The target is a GntR family transcriptional regulator, one of a widespread group of bacterial DNA-binding proteins. Its binding site is a largely hydrophobic patch formed by two helices and the loop between them, with charged side chains around the rim and the end of the chain nearby.

Target sequence: MIHLDYKDSRPIYEQVADRLKELMILGVLEEDVQMPSVRSLATELSINPNTIQRAYAELERNGFIYSVKGRGSFVGSISKLREQKRRELEEKVAALAAEARSLGIDKKEFTRMAEEQFGGEEIV

The binder is a helical miniprotein of 93 residues.

Starting sequence: NPYVNRLRALLPSAQFAYLWLGAADGDELEAFVERLIRRFKREVRKIRREMARARMSRRDREEAEELIEQIEEAIELMEERLEEVRREKRARQ

A model of the two together, with the target as the first chain:
């Protein structure tokens, strides 16, 4: 029923935009696939249409969807989205590495921690 | 636990995808729903295979199975919608 994280303090429109980006990254929403109308999605999610409109506007501003007059909105560049997500990930890793260094965690240990999260055969 | 974390990220995406289908329409809807179901099933299957080879605490394994069950419930709802779409197409003939 509800799949937005209401414990998340971010505005609802950001949460909706992030969920849509996740579907694009997963390959579920393929490039050039037509987006539902703002009204249809708002009805299905039980969310104010203005919130969906803001989410769509943000995605369009970044080039992740595009509009065709009289036709609606469509999924845009997935490669641009992957680049944005890669840059964001690099920033998060830099912040985590700085924190690890302050705790006395060296490069080998930090690398091992990351390897463990990708799964594998190591015993913790 | 890395597998619990991956499943926690996947669950809301599966639930959101199901609701997205309620808003989607068009001539290609049936094929799109089939791809969506297949993609989520593939992700769950991949995680299960890796978990089978991993050492996990009883608590972590129980949490992972609970999350998988919830994801599979979302997939089942997608499958029910697919059958409804198919049934409605036949009924119009």
């Amino acid at each position: 029923m509800i799949h937005l994280d209401y414990k998340d303090s971010r505005p609802i429109y950001e949460q909706v935009a992030d969920r849509l980006k996740e579907l694009m990254i997963l390959g579920v929403l393929e490039e050039d696939v037509q987006m539902p109308s703002v009204r249809s999605l708002a009805t299905e999610l039980s969310i104010n249409p203005n919130t969906i409109q803001r989410a769509y506007a943000e995605l369009e501003r970044n080039g992740f969807i595009y509009s065709v007059k009289g036709r609606g909105s469509f999924v845009g560049s997935i490669s641009k989205l992957r680049e944005q997500k890669r840059r964001e990930l690099e920033e998060k890793v830099a912040a985590l590495a700085a924190e690890a260094r302050s705790l006395g965690i060296d490069k080998k240990e930090f690398t091992r921690m990351a390897e463990e999260q990708f799964g594998g055969e190591e015993i913790v | 636990n890395p597998y619990v974390n991956r499943l926690r990220a996947l669950l809301p995406s599966a639930q959101f995808a199901y609701l997205w289908l309620g808003a989607a329409d068009g001539d290609e809807l049936e094929a799109f729903v089939e791809r969506l179901i297949r993609r989520f099933k593939r992700e769950v299957r991949k995680i299960r295979r890796e978990m089978a080879r991993a050492r996990m605490s009883r608590r972590d394994r129980e949490e992972a199975e609970e999350l998988i069950e919830q994801i599979e419930e979302a997939i089942e709802l997608m499958e029910e919608r697919l059958e409804e779409v198919r049934r409605e197409k036949r009924a119009r003939q």

At the start, the binder's first helix lays F16, L19, W20 and A23 across a target surface that includes L20, L23, P36, L41 and L45. Its second helix runs past target residues L26 to E30. Each trial makes one swap in the best design so far and is judged against that design. All structures and effects on binding described here come from computation, not from experiment.

The first trial is F16Q, and predicted binding is far weaker. In the binder's first helix, F16 rests against target R19, L20, L23 and L45. With glutamine there, the binder can no longer be placed reliably on the target. A polar amide is probably a poor substitute for an aromatic ring among three leucines.

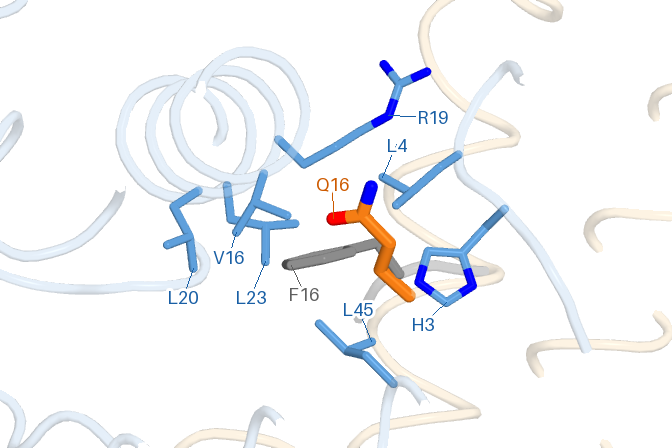
Binder swap F16Q, overlaid on the earlier design's pose near target R19, L20, L23 and L45, with the old side chain gray, the new one orange and target residues blue. Dashes in these pictures mark polar contacts in a single prediction; the text follows the consensus of the predictions, so the two can differ.

R81E, in the binder's third helix, leaves the prediction about the same. The arginine forms a salt bridge with target E44, whereas the glutamate finds no lasting partner. Since even a charge reversal is tolerated, this particular bridge seems to contribute little. R81 stays.

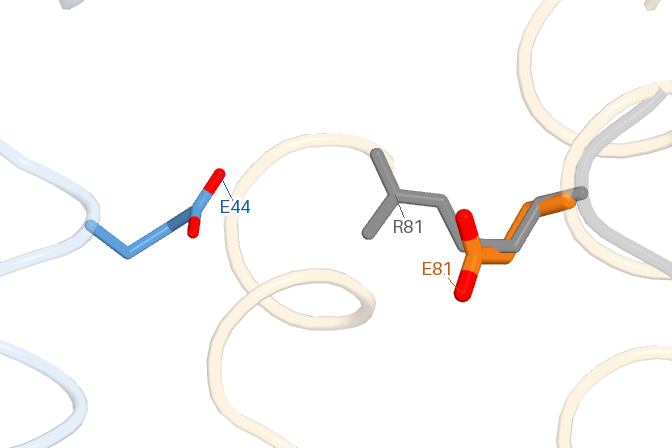
Binder swap R81E, shown with target E44.

The next trial, Y3F, has no appreciable predicted effect. Near the start of the binder's first helix, the tyrosine only grazes target G119 and G120, and the phenylalanine settles against G120. Glycine offers a ring little surface, which may be why the closer contact earns nothing. The swap is set aside.

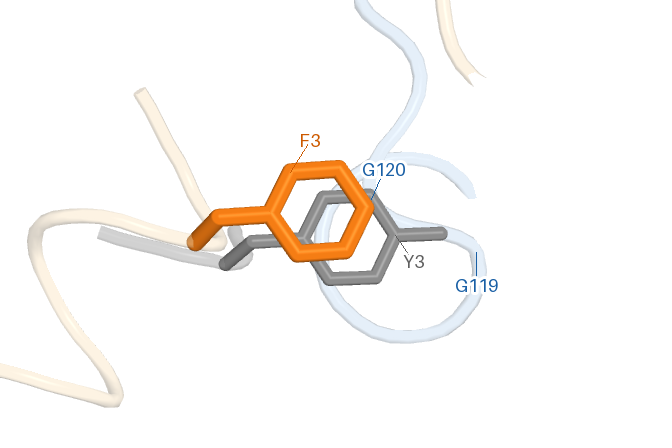
Binder swap Y3F beside target G119 and G120.

With R39W, in the second helix, the design comes out level in the prediction. The arginine hydrogen-bonds to the backbone of target L26 and leans on V28. Tryptophan gives up the hydrogen bond but lies against both residues, while binder A17 loses touch with target L23 and binder F40 with L26. Gains and losses plausibly cancel, and R39 is retained.

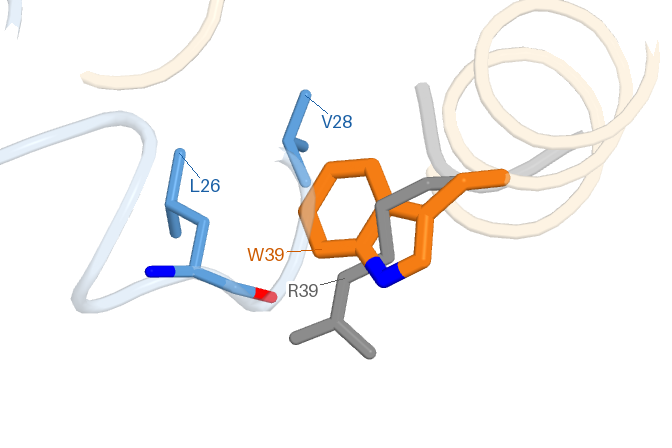
Binder swap R39W against target L26 and V28.

F16L underperforms in silico. The ring's contacts with target R19, L20, L23 and L45 give way to a complex whose arrangement is uncertain. Leucine costs less than glutamine did, so hydrophobic character seems to count, but the site apparently also needs the size or flat shape of phenylalanine.

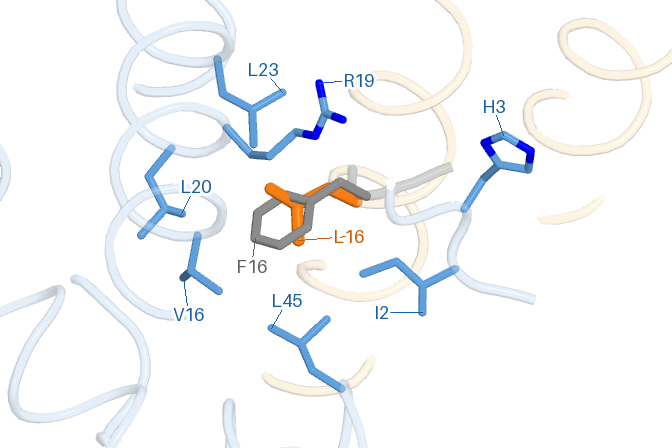
Binder swap F16L among target R19, L20, L23 and L45.

G22R, in the first helix, is predicted to boost binding greatly. Glycine hardly reaches target E44, but arginine lies along that side chain and forms a salt bridge with it. The pairing of packing and charge may explain why this bridge matters when the one from binder R81 seemed not to. Replacing a flexible glycine may also steady the helix. This variant becomes the best design so far.

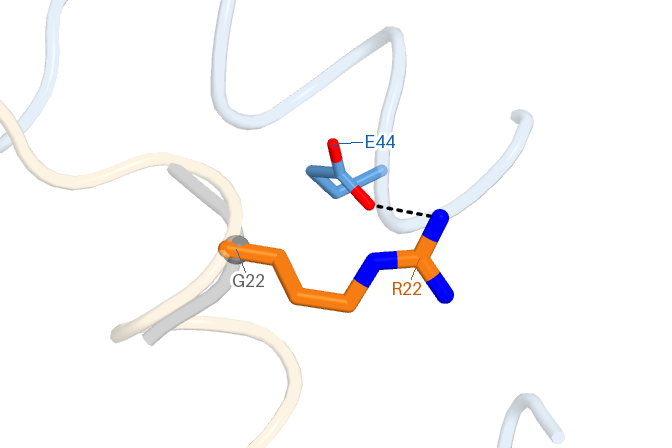
Binder swap G22R next to target E44.

On that background, R39V comes out behind in the prediction. Arginine touches target G27 and V28 and hydrogen-bonds to the L26 backbone, while valine keeps only the contact with V28. Tryptophan lost the same hydrogen bond without penalty but still reached L26, so the likelier problem is that valine is too short.

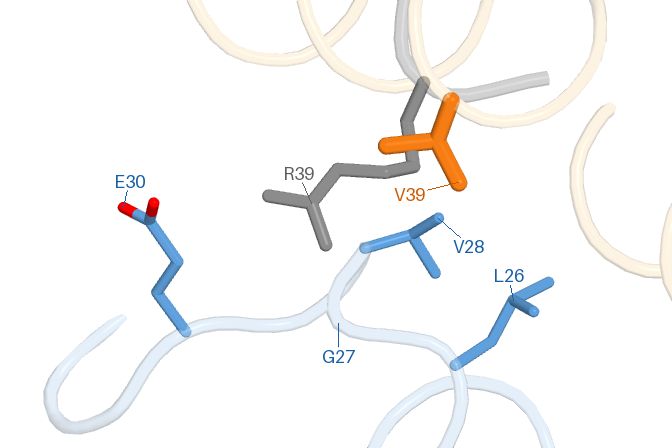
Binder swap R39V near target L26, G27, V28 and E30.

Predicted binding holds steady with Q15Y. The glutamine, in the binder's first helix, just brushes target H3, and the tyrosine makes fuller contact with it. That histidine lies outside the main hydrophobic patch, where extra contact appears to be worth little. Q15 remains.

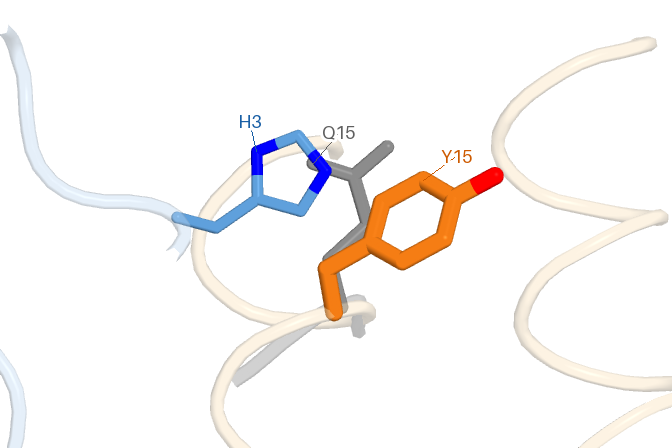
Binder swap Q15Y beside target H3.

For L36A, in the second helix, the predicted effect is positive. Leucine presses on target V28, which alanine scarcely touches. Elsewhere, binder R39 gains a salt bridge with target E30, while binder P2 and F32 lose their contacts with target G119 and L29, respectively. The smaller side chain may let the helix settle differently against the target's loop, though the contacts alone do not establish why it helps. The swap is carried forward with G22R.

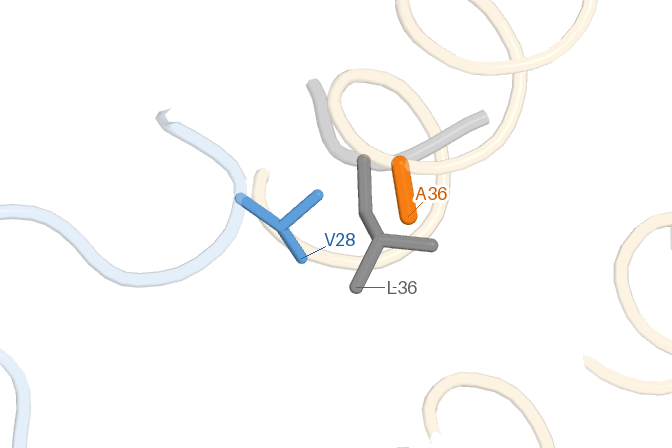
Binder swap L36A facing target V28.

A23V comes out far behind in the prediction. Both alanine and valine at this first-helix position meet target P36, S40, L41 and E44, and binder W20 even gains a contact with L41. The contacts therefore do not explain the loss. One possibility is that the space suits only a methyl group, so that branched valine, also a poorer helix former, causes strain.

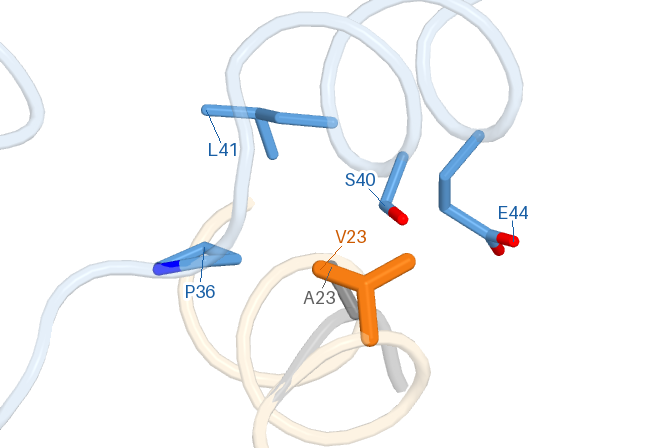
Binder swap A23V amid target P36, S40, L41 and E44.

S13H performs about as well in silico as the best design so far. The serine, in the first helix, hydrogen-bonds to target E22, whereas histidine rests against E22 and L26. Binder F32 picks up contacts with target V28 and L29, and binder R39 loses its bridge to E30. These exchanges seem to balance, and the swap is not kept.

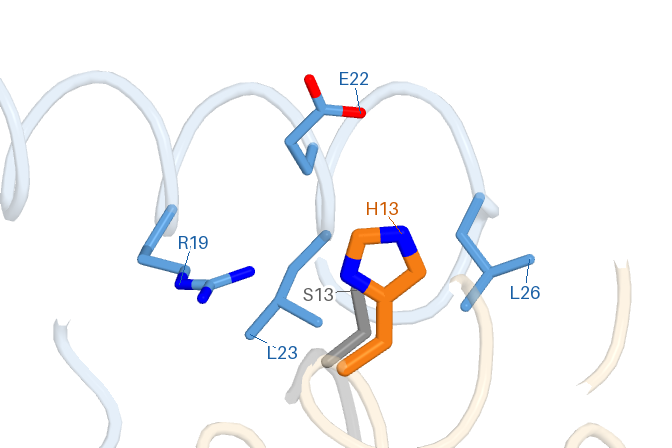
Binder swap S13H near target R19, E22, L23 and L26.

The trial of E50H, in the second helix, also leaves predicted binding essentially unchanged. Contact shifts from target G120 to E121. Both lie in the target's tail, which is rich in glycine and glutamate and may be too mobile to offer much grip. E50 stays.

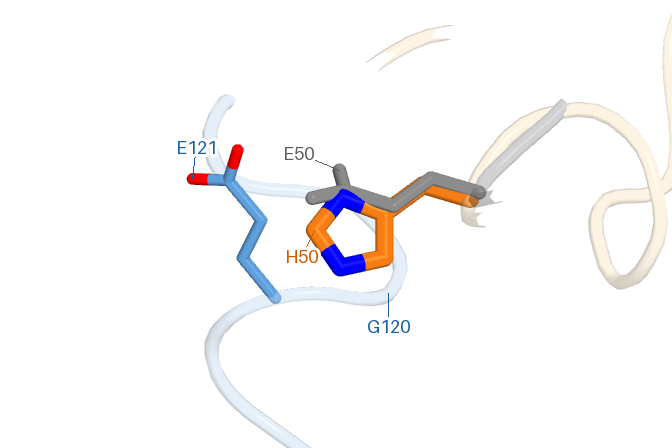
Binder swap E50H beside target G120 and E121.

For S13V, the predicted effect is neutral. Valine trades the hydrogen bond to target E22 for packing against E22 and L23, and binder R39 gains a hydrogen bond to the backbone of target G27. Together with the histidine result, this suggests that the serine's hydrogen bond is replaceable, although serine remains in the design.

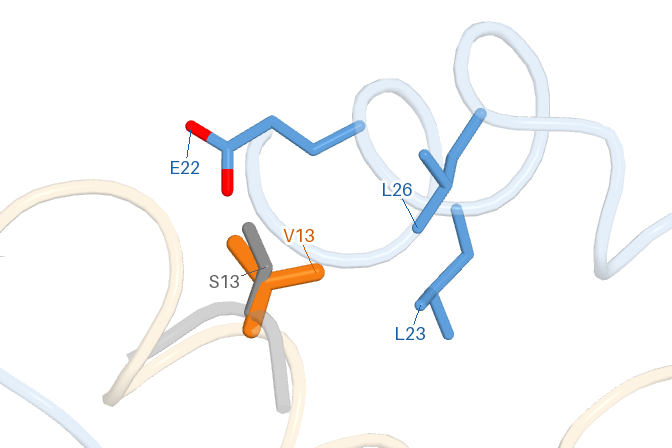
Binder swap S13V with target E22, L23 and L26.

F40D is predicted to diminish binding sharply. From the second helix, the phenylalanine covers target L26 and V28, and with aspartate no dependable bound arrangement emerges. The likely cost is twofold: hydrophobic packing is lost, and a carboxylate that prefers water is set against nonpolar side chains.

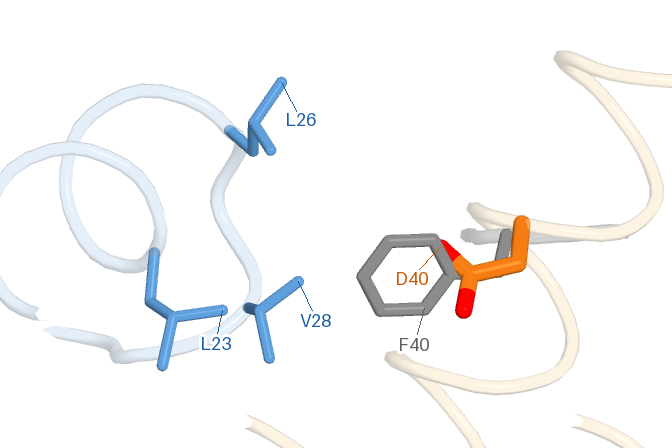
Binder swap F40D near target L23, L26 and V28.

F32V outperforms the best design so far in silico. At this stage the phenylalanine, in the second helix, rests on target V33, and valine does the same. The differences lie nearby: binder R35 gains hydrogen bonds to the backbone of target G27 and V28, and binder A36 closes onto V28 as F40 leaves it. Less bulk plausibly lets this part of the helix approach the loop. The swap is kept.

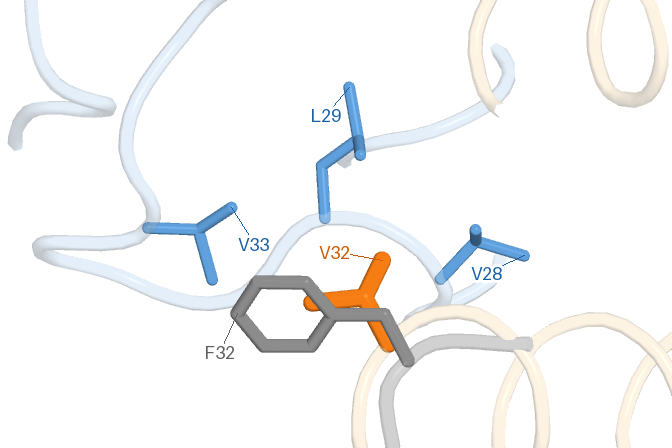
Binder swap F32V beside target V28, L29 and V33.

R55Y, in a binder loop, makes little difference to the prediction. Arginine only skims target E121 and E122, and tyrosine makes no consistent contact. There seems to be little at this position to lose, and R55 is retained.

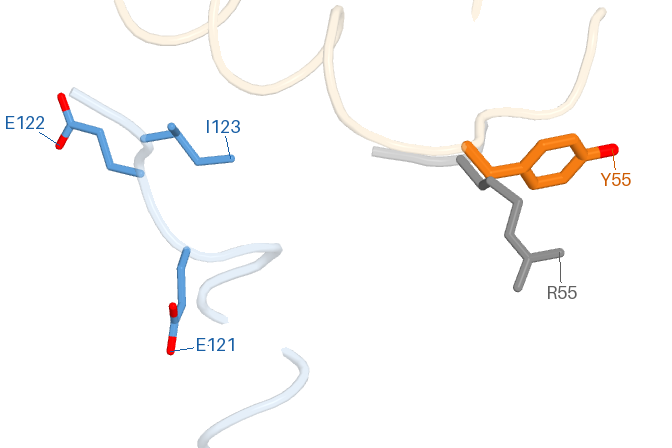
Binder swap R55Y near target E121, E122 and I123.

The best design overall combines G22R, L36A and F32V. It comes out far ahead of the starting design in the prediction, and its interface is modelled with confidence.

Final sequence: NPYVNRLRALLPSAQFAYLWLRAADGDELEAVVERAIRRFKREVRKIRREMARARMSRRDREEAEELIEQIEEAIELMEERLEEVRREKRARQ

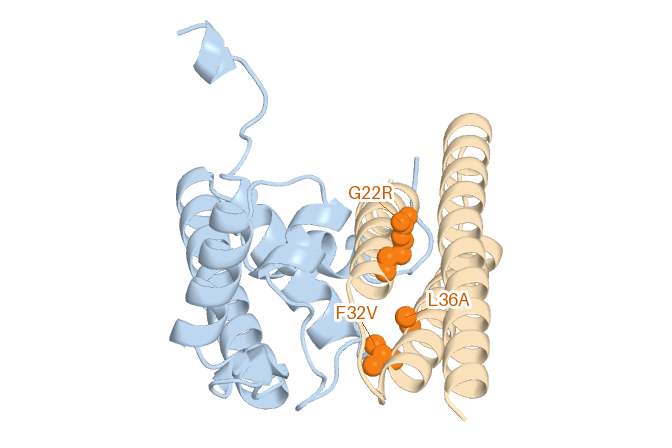
The whole final complex, with the target pale blue, the binder pale orange and the side chains from G22R, F32V and L36A as orange spheres.

Against this target, the predictions favor a binder with two aromatic anchors: F16 among target R19, L20, L23 and L45, and F40 on target L26. In the first helix, they also favor arginine at position 22 to pair with target E44, and a small alanine at 23 against target P36, S40 and L41. Binder L19 and W20 extend the hydrophobic face, though no trial tests them. Along the second helix, the preference is for modest side chains, valine at 32 and alanine at 36, with R35 reaching the target's loop backbone and E30, and a residue at 39 long enough to reach target L26.

The predictions argue against a polar or smaller residue at binder position 16, an acid at 40, and valine at 23 or 39. They are indifferent to the swaps tried at 3, 13, 15, 50, 55 and 81, even those that add contact. What they appear to reward is a well-covered hydrophobic patch, a well-placed positive charge at its rim, and little bulk where the second helix meets the target's loop.